Student: The target is an aminoglycoside phosphotransferase domain-containing protein from an unclassified Alkalinema, possibly just one domain of it.

Target sequence: MPSQAATFPGLVFECPNGNRMLVARSVKRRQISKPILQFTGMGKFSAAQRCREVAARFNFLNSSTSEYSLAYLTTGIRKNQPIVCSVEEYGAPCNQTEGVQILTLNPRDRSPARRDYALSQILVRLHHAATTTPVLVDSPPAQYLNLQELIQQSLQDTDVE

Starting binder: MISLEELKKIGNFFMKNPDFFSKGVDSKFVEKFFKLASDPSGSPEEIYKSLDKEQQEILEKVLEYIKKKQ

Modelled complex:
Amino acid sequence: MPSQAATFPGLVFECPNGNRMLVARSVKRRQISKPILQFTGMGKFSAAQRCREVAARFNFLNSSTSEYSLAYLTTGIRKNQPIVCSVEEYGAPCNQTEGVQILTLNPRDRSPARRDYALSQILVRLHHAATTTPVLVDSPPAQYLNLQELIQQSLQDTDVE
Amino acid sequence: MISLEELKKIGNFFMKNPDFFSKGVDSKFVEKFFKLASDPSGSPEEIYKSLDKEQQEILEKVLEYIKKKQ
Repeated sequence: MPSQAATFPGLVFECPNGNRMLVARSVKRRQISKPILQFTGMGKFSAAQRCREVAARFNFLNSSTSEYSLAYLTTGIRKNQPIVCSVEEYGAPCNQTEGVQILTLNPRDRSPARRDYALSQILVRLHHAATTTPVLVDSPPAQYLNLQELIQQSLQDTDVE
Repeated sequence: MISLEELKKIGNFFMKNPDFFSKGVDSKFVEKFFKLASDPSGSPEEIYKSLDKEQQEILEKVLEYIKKKQ
């Protein structure tokens, strides 16, 4: 019944230059974050299209119009497809009925280990972009991504200058 | 014409039903709707009027569908 406040007040999510990378723009700080998430194409869906769809969903989830909150990303299965969900707390499920689907994953990533790996691959990695060092060599992929921490870090990196 | 409450119902329905592809709803329509509905400066009336007639009819049919499921 009562509307909920936005999770990230004053932020707008976008995919600048029609690109495959999602950023957050802070209207109040007049800043654009470094890229937070990256996408690749899947079948007939281009990377840019997937980025726009996620950005639109993030913006709605971050609005006072939404009943749902944008807090964590995790993975699950819905209608026999691996997906990424937004969930409101660590440990919350992503399944046929729970969680808010924001992205469909590649069918080859159906297993729990592959879904965790696929989730980690949508993060923008400086080492992955600049070197050939794989991210998962050093640690297991996370089952949940804390969006507040990721977005805050990406904005802090642009604050210095 | 739609109310703020009806706008919220439609948006939350699309969030929970990402594969709803009936009654003329496609991904481009849903993307446009989310963009408009997330804009804090837009009123429900202005949002509704920014849609063309076919899009307005689609929105009204979605709302009717949601009300019947309740």

Tutor: Every structure and binding effect we discuss is computed rather than measured.

Student: In the binder's first helix, N12 lies against target S66, E67 and Y68 and hydrogen-bonds to the E67 backbone. Is N to R at position 12 neutral for binding?

Tutor: No, it's predicted to be highly detrimental. R12 forms a salt bridge with E67 and still meets Y68, but the backbone hydrogen bond and S66 contact go, as does binder D19's packing against target K79. The charge pair apparently cannot replace a compact amide's fit against this loop.

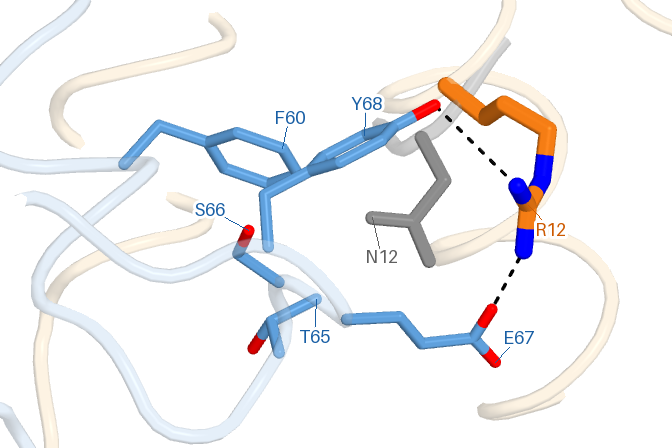
N to R at position 12 beside target F60 and T65 to Y68, with the old side chain gray, the new one orange and target residues blue. Throughout, dashed lines are the polar contacts of just the one model drawn; the discussion ignores those that don't recur across predictions.

Student: Binder S22, in a loop, has no lasting contact with the target. Would S to M at position 22 make the binder better?

Tutor: Probably, yes; it is predicted to bind better and becomes the baseline. M22 makes no lasting contact either, though binder N12 now reaches target F60. Any benefit seems indirect, and the contacts don't establish its cause.

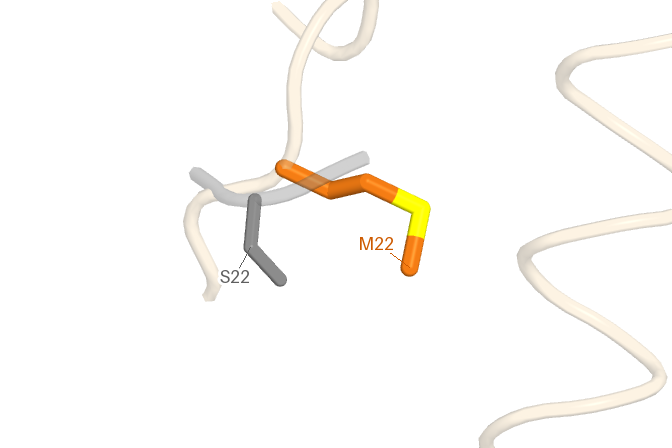
S to M at position 22, with no target residue near enough to draw.

Student: S38, in the binder's second helix, rests against target N59. With S to G at position 38, would the complex be more or less stable?

Tutor: Much less stable, by prediction. G38 only grazes target N59, F60 and S63. Removing the side chain probably costs a snug contact, and glycine's flexibility may also loosen the helix.

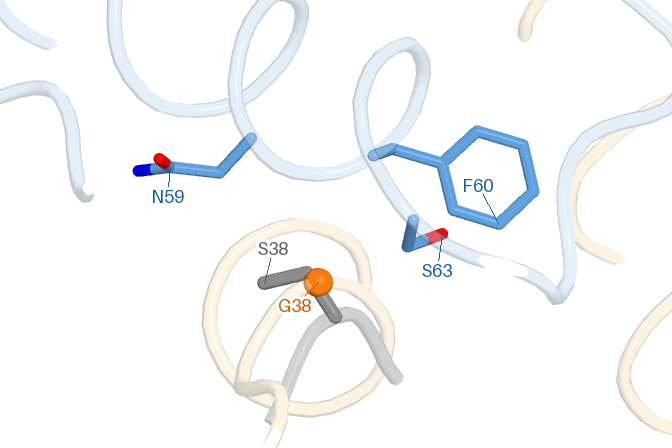
S to G at position 38, with target N59, F60 and S63.

Student: Binder P18 sits in a loop, touching target Q101. Is binding impaired by P to D at position 18?

Tutor: Yes, predicted binding is badly impaired. Yet D18 keeps that contact and adds a hydrogen bond to Q101, while binder S27 gains one to target E53. Those gains don't explain the result; perhaps proline's rigidity holds the loop in a useful shape.

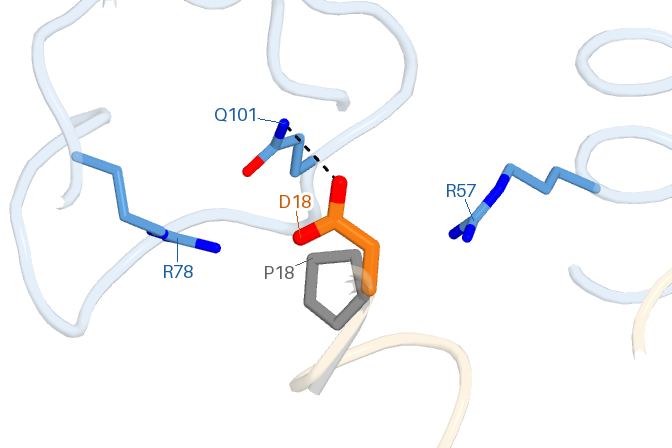
P to D at position 18, with target R57, R78 and Q101.

Student: M15, in the binder's first helix, nestles among target R57, F60, L61, Y68 and V100. Is M to I at position 15 a neutral change?

Tutor: No, it's predicted to be beneficial, and it joins M22 in the baseline. I15 touches the same residues. This pocket is largely hydrophobic, and a branched, less flexible side chain may fill it with less loss of freedom than methionine.

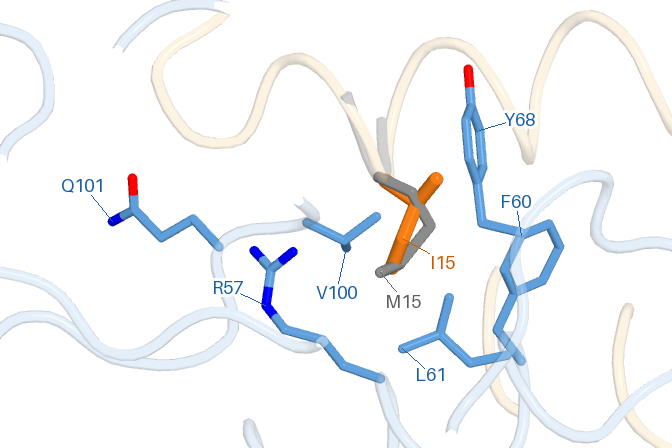
M to I at position 15, with target R57, F60, L61, Y68, V100 and Q101.

Student: G11, in the same binder helix, just brushes target F60. Would G to A at position 11 improve the binder?

Tutor: Probably not; it looks worse in the prediction. A11 presses against F60, while binder A37 loses its contact with that ring. Alanine usually suits a helix, but here even a methyl group may crowd F60 and disturb its fit against the second helix.

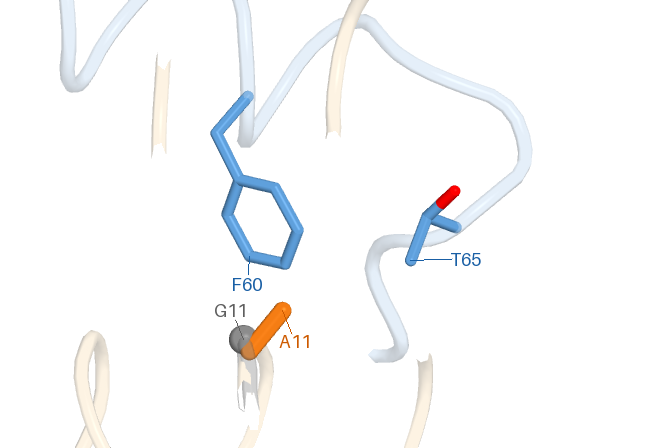
G to A at position 11, with target F60 and T65.

Student: K35, in the binder's second helix, doesn't consistently touch the target. Would K to S at position 35 leave the complex more or less stable?

Tutor: About equally stable in the model, so the baseline stands. S35 doesn't engage the target either. Binder E31 picks up a contact with target A56, with no evident benefit.

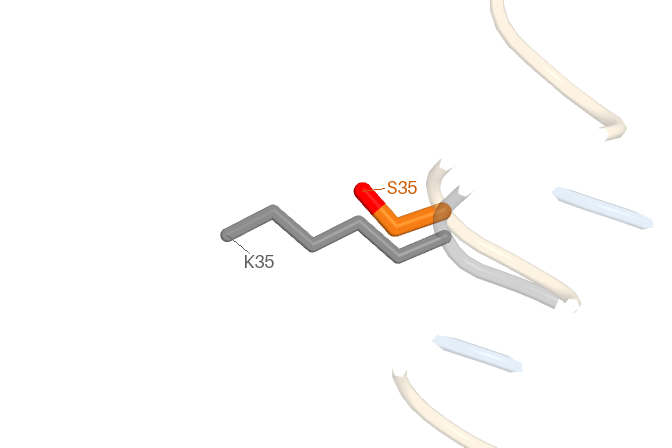
K to S at position 35, with no target residue close enough to show.

Student: Binder K49, in the third helix, also lacks a regular target partner. Is binding impaired by K to N at position 49?

Tutor: No, it's predicted to be preserved. N49 likewise stays clear of the target, which suggests this positive charge contributes little to binding. The baseline keeps K49.

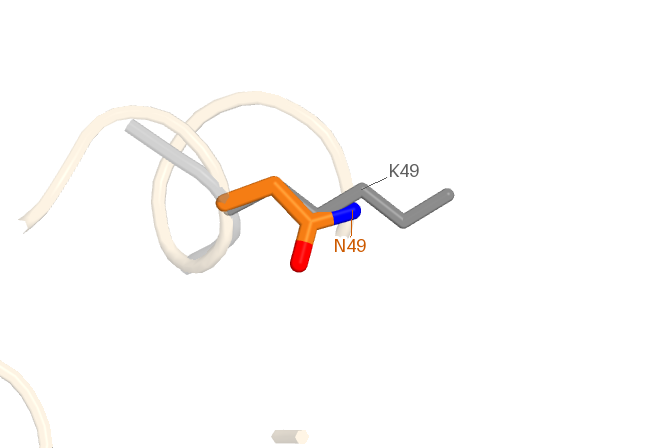
K to N at position 49, with no target residue in drawing range.

Student: What about S to T at position 43, a binder loop residue with no persistent target contact? Is that neutral?

Tutor: Yes, predicted to be neutral, and it isn't carried forward. T43 finds no partner on the target, so its extra methyl group presumably has little to help or hinder.

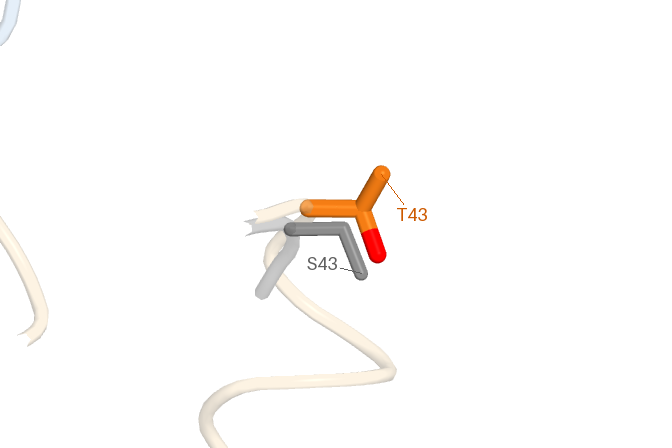
S to T at position 43, with no target residue nearby to draw.

Student: K69, in the binder's fourth helix, is off the interface. Would K to N at position 69 make the binder better?

Tutor: Probably not; predicted binding looks unchanged, and K69 stays. N69 is off the interface too, and exchanging polar side chains there seems to matter little.

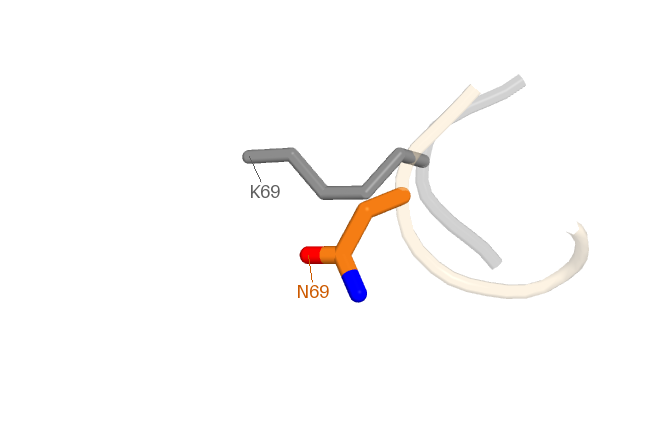
K to N at position 69, with no target residue near enough to appear.

Student: Binder I15 sits among target R57, F60, L61, Y68 and V100. With I to K at position 15, is the complex more or less stable?

Tutor: Far less stable, according to the prediction. The model cannot settle on a reliable binding arrangement, so there are no new contacts to trust. Lysine would probably bury a positive charge among hydrophobic groups and beside R57, where uncharged methionine and isoleucine both fit.

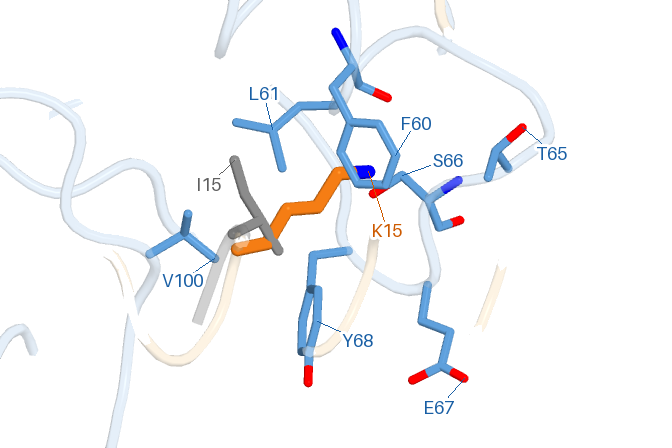
I to K at position 15, overlaid on the earlier design's pose, with target F60, L61, T65 to Y68 and V100.

Student: F34, in the binder's second helix, lies across target A56, R57 and F60. Does F to M at position 34 impair binding?

Tutor: Yes, it's predicted to. M34 retains only the F60 contact, and binder E31 loses its salt bridge with target R52. Hydrophobicity alone seems insufficient here: the broad ring probably covers the target helix in a way that a slender chain cannot.

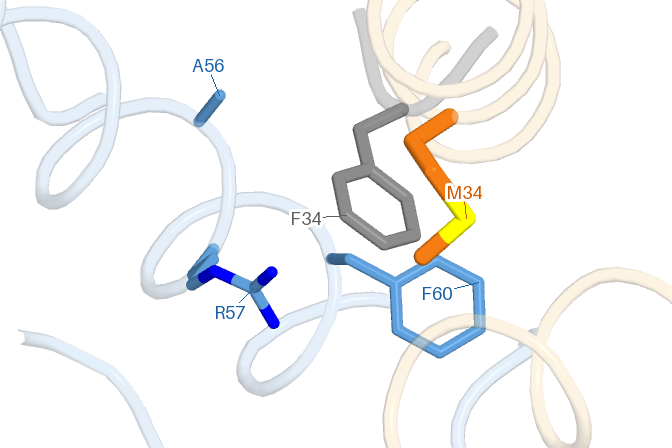
F to M at position 34, with target A56, R57 and F60.

Student: In the baseline, that salt bridge still links binder E31, on the second helix, to target R52. Is E to M at position 31 neutral?

Tutor: Yes, neutral by prediction, so E31 stays. M31 gives up the bridge but leans on target E53 and A56, and binder S27 hydrogen-bonds to E53. Either the new contacts compensate or the bridge was worth little.

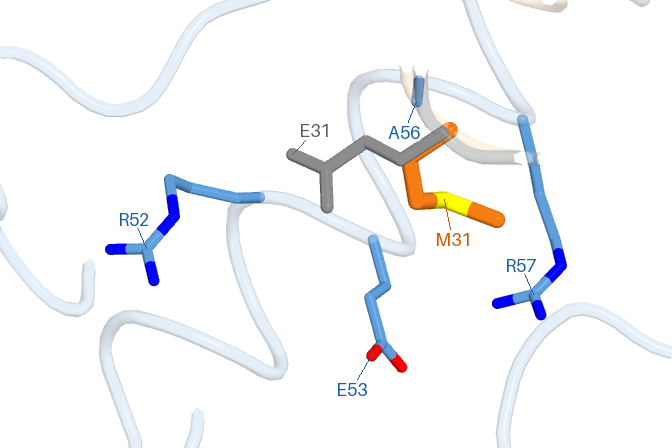
E to M at position 31, with target R52, E53, A56 and R57.

Student: K16, in the binder's first helix, runs along target Y68 and hydrogen-bonds to the backbone of T97 and G99. Would K to Y at position 16 help?

Tutor: Probably not; predicted binding looks much worse. Y16 only skims Y68 and V100, and those hydrogen bonds disappear. Binder N12 also loses its contacts with target F60 and S66 and its bond to the T65 backbone. Lysine's flexible chain and amino tip likely reach backbone carbonyls that a stiff ring cannot.

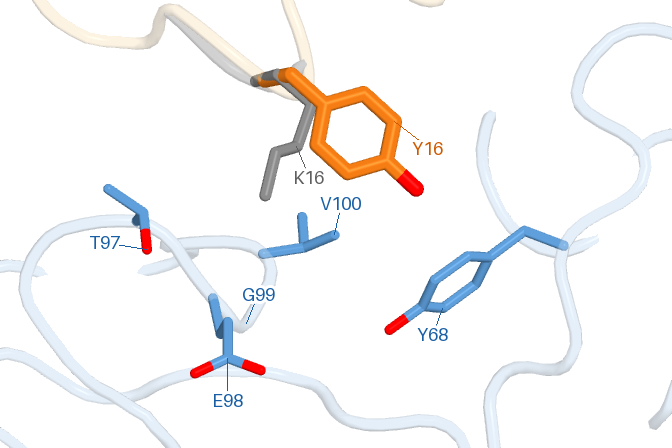
K to Y at position 16, with target Y68 and T97 to V100.

Student: Baseline N12 touches target F60, S66, E67 and Y68, and hydrogen-bonds to the backbone of T65 and E67. Would N to D at position 12 make the complex more or less stable?

Tutor: Much less stable, as modelled. D12 still touches E67 and Y68 and bonds to the E67 backbone, but loses T65, F60 and S66. Binder L7 gains contact with target T65, and I15 a backbone hydrogen bond to R57, while P18 and D19 lose contacts around target R78 and K79. Aspartate has asparagine's shape, so the likely trouble is its missing hydrogen-bond donor and a negative charge close to E67.

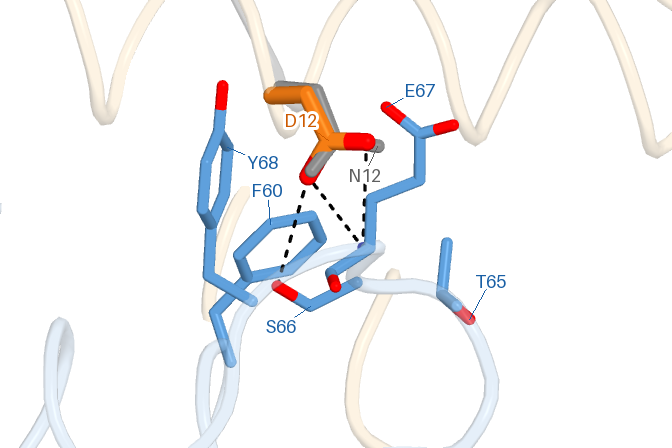
N to D at position 12, with target F60 and T65 to Y68.

Student: Starting again from N12, with those same backbone bonds and neighbours, is binding impaired by N to S at position 12?

Tutor: Yes, impaired in the prediction, though less severely than with aspartate. S12 hydrogen-bonds to target E67 but loses asparagine's packing and its T65 bond, and binder P18 and D19 again lose contacts around R78 and K79. Serine is probably too short. Together with arginine and aspartate, it suggests this site needs both the size and the bonding pattern of a neutral amide.

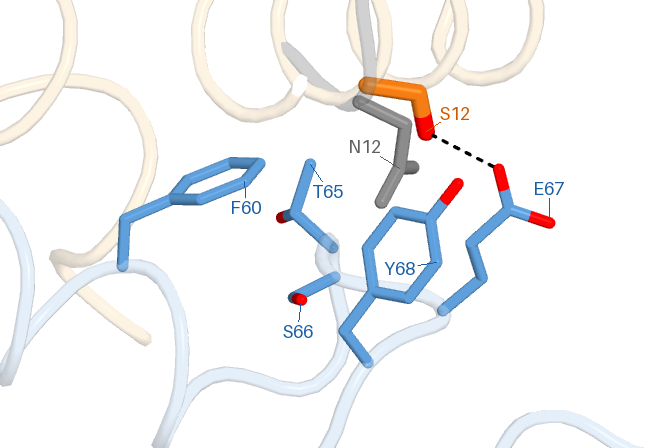
N to S at position 12, with target F60 and T65 to Y68.

Student: Which design comes out best overall?

Tutor: The one carrying S to M at position 22 and M to I at position 15. It is predicted to bind better than the start, with a confidently modelled interface.

Final binder: MISLEELKKIGNFFIKNPDFFMKGVDSKFVEKFFKLASDPSGSPEEIYKSLDKEQQEILEKVLEYIKKKQ

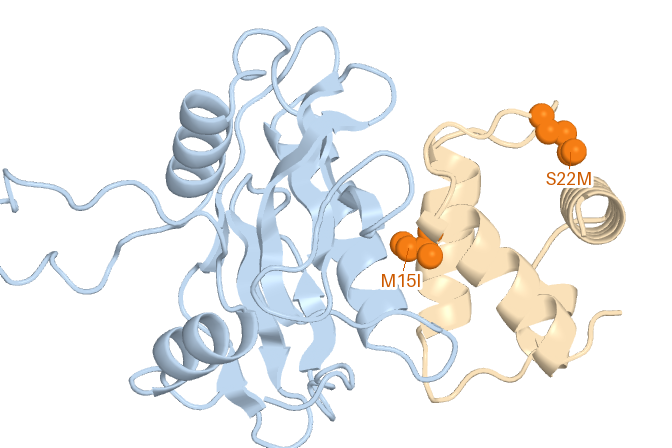
The final complex, with the target pale blue, the binder pale orange and the side chains that differ from the start as orange spheres.

Student: So what does this target want from a binder?

Tutor: The predictions favor a hydrophobic core around target F60: isoleucine at binder position 15, in the pocket with L61, Y68 and V100, and an aromatic ring at 34, across A56, R57 and F60. Beside that core, they favor side chains that hydrogen-bond to the target's loop backbone: asparagine at 12 for T65 and E67, and lysine at 16 for T97 and G99.

They also favor glycine at 11, proline at 18, serine at 38 against N59, and methionine at 22, whose role is unexplained. Binder D19 pairs with target R78 and K79 in the final model, though no variant tests it directly. Positions 31, 35, 43, 49 and 69 tolerate the substitutions tried.

The predictions argue against charge at 12 or 15, a ring at 16, extra bulk at 11, and losing the ring at 34 or the side chain at 38. A new salt bridge or hydrogen bond is no guarantee of better predicted binding when it displaces a residue that already fits.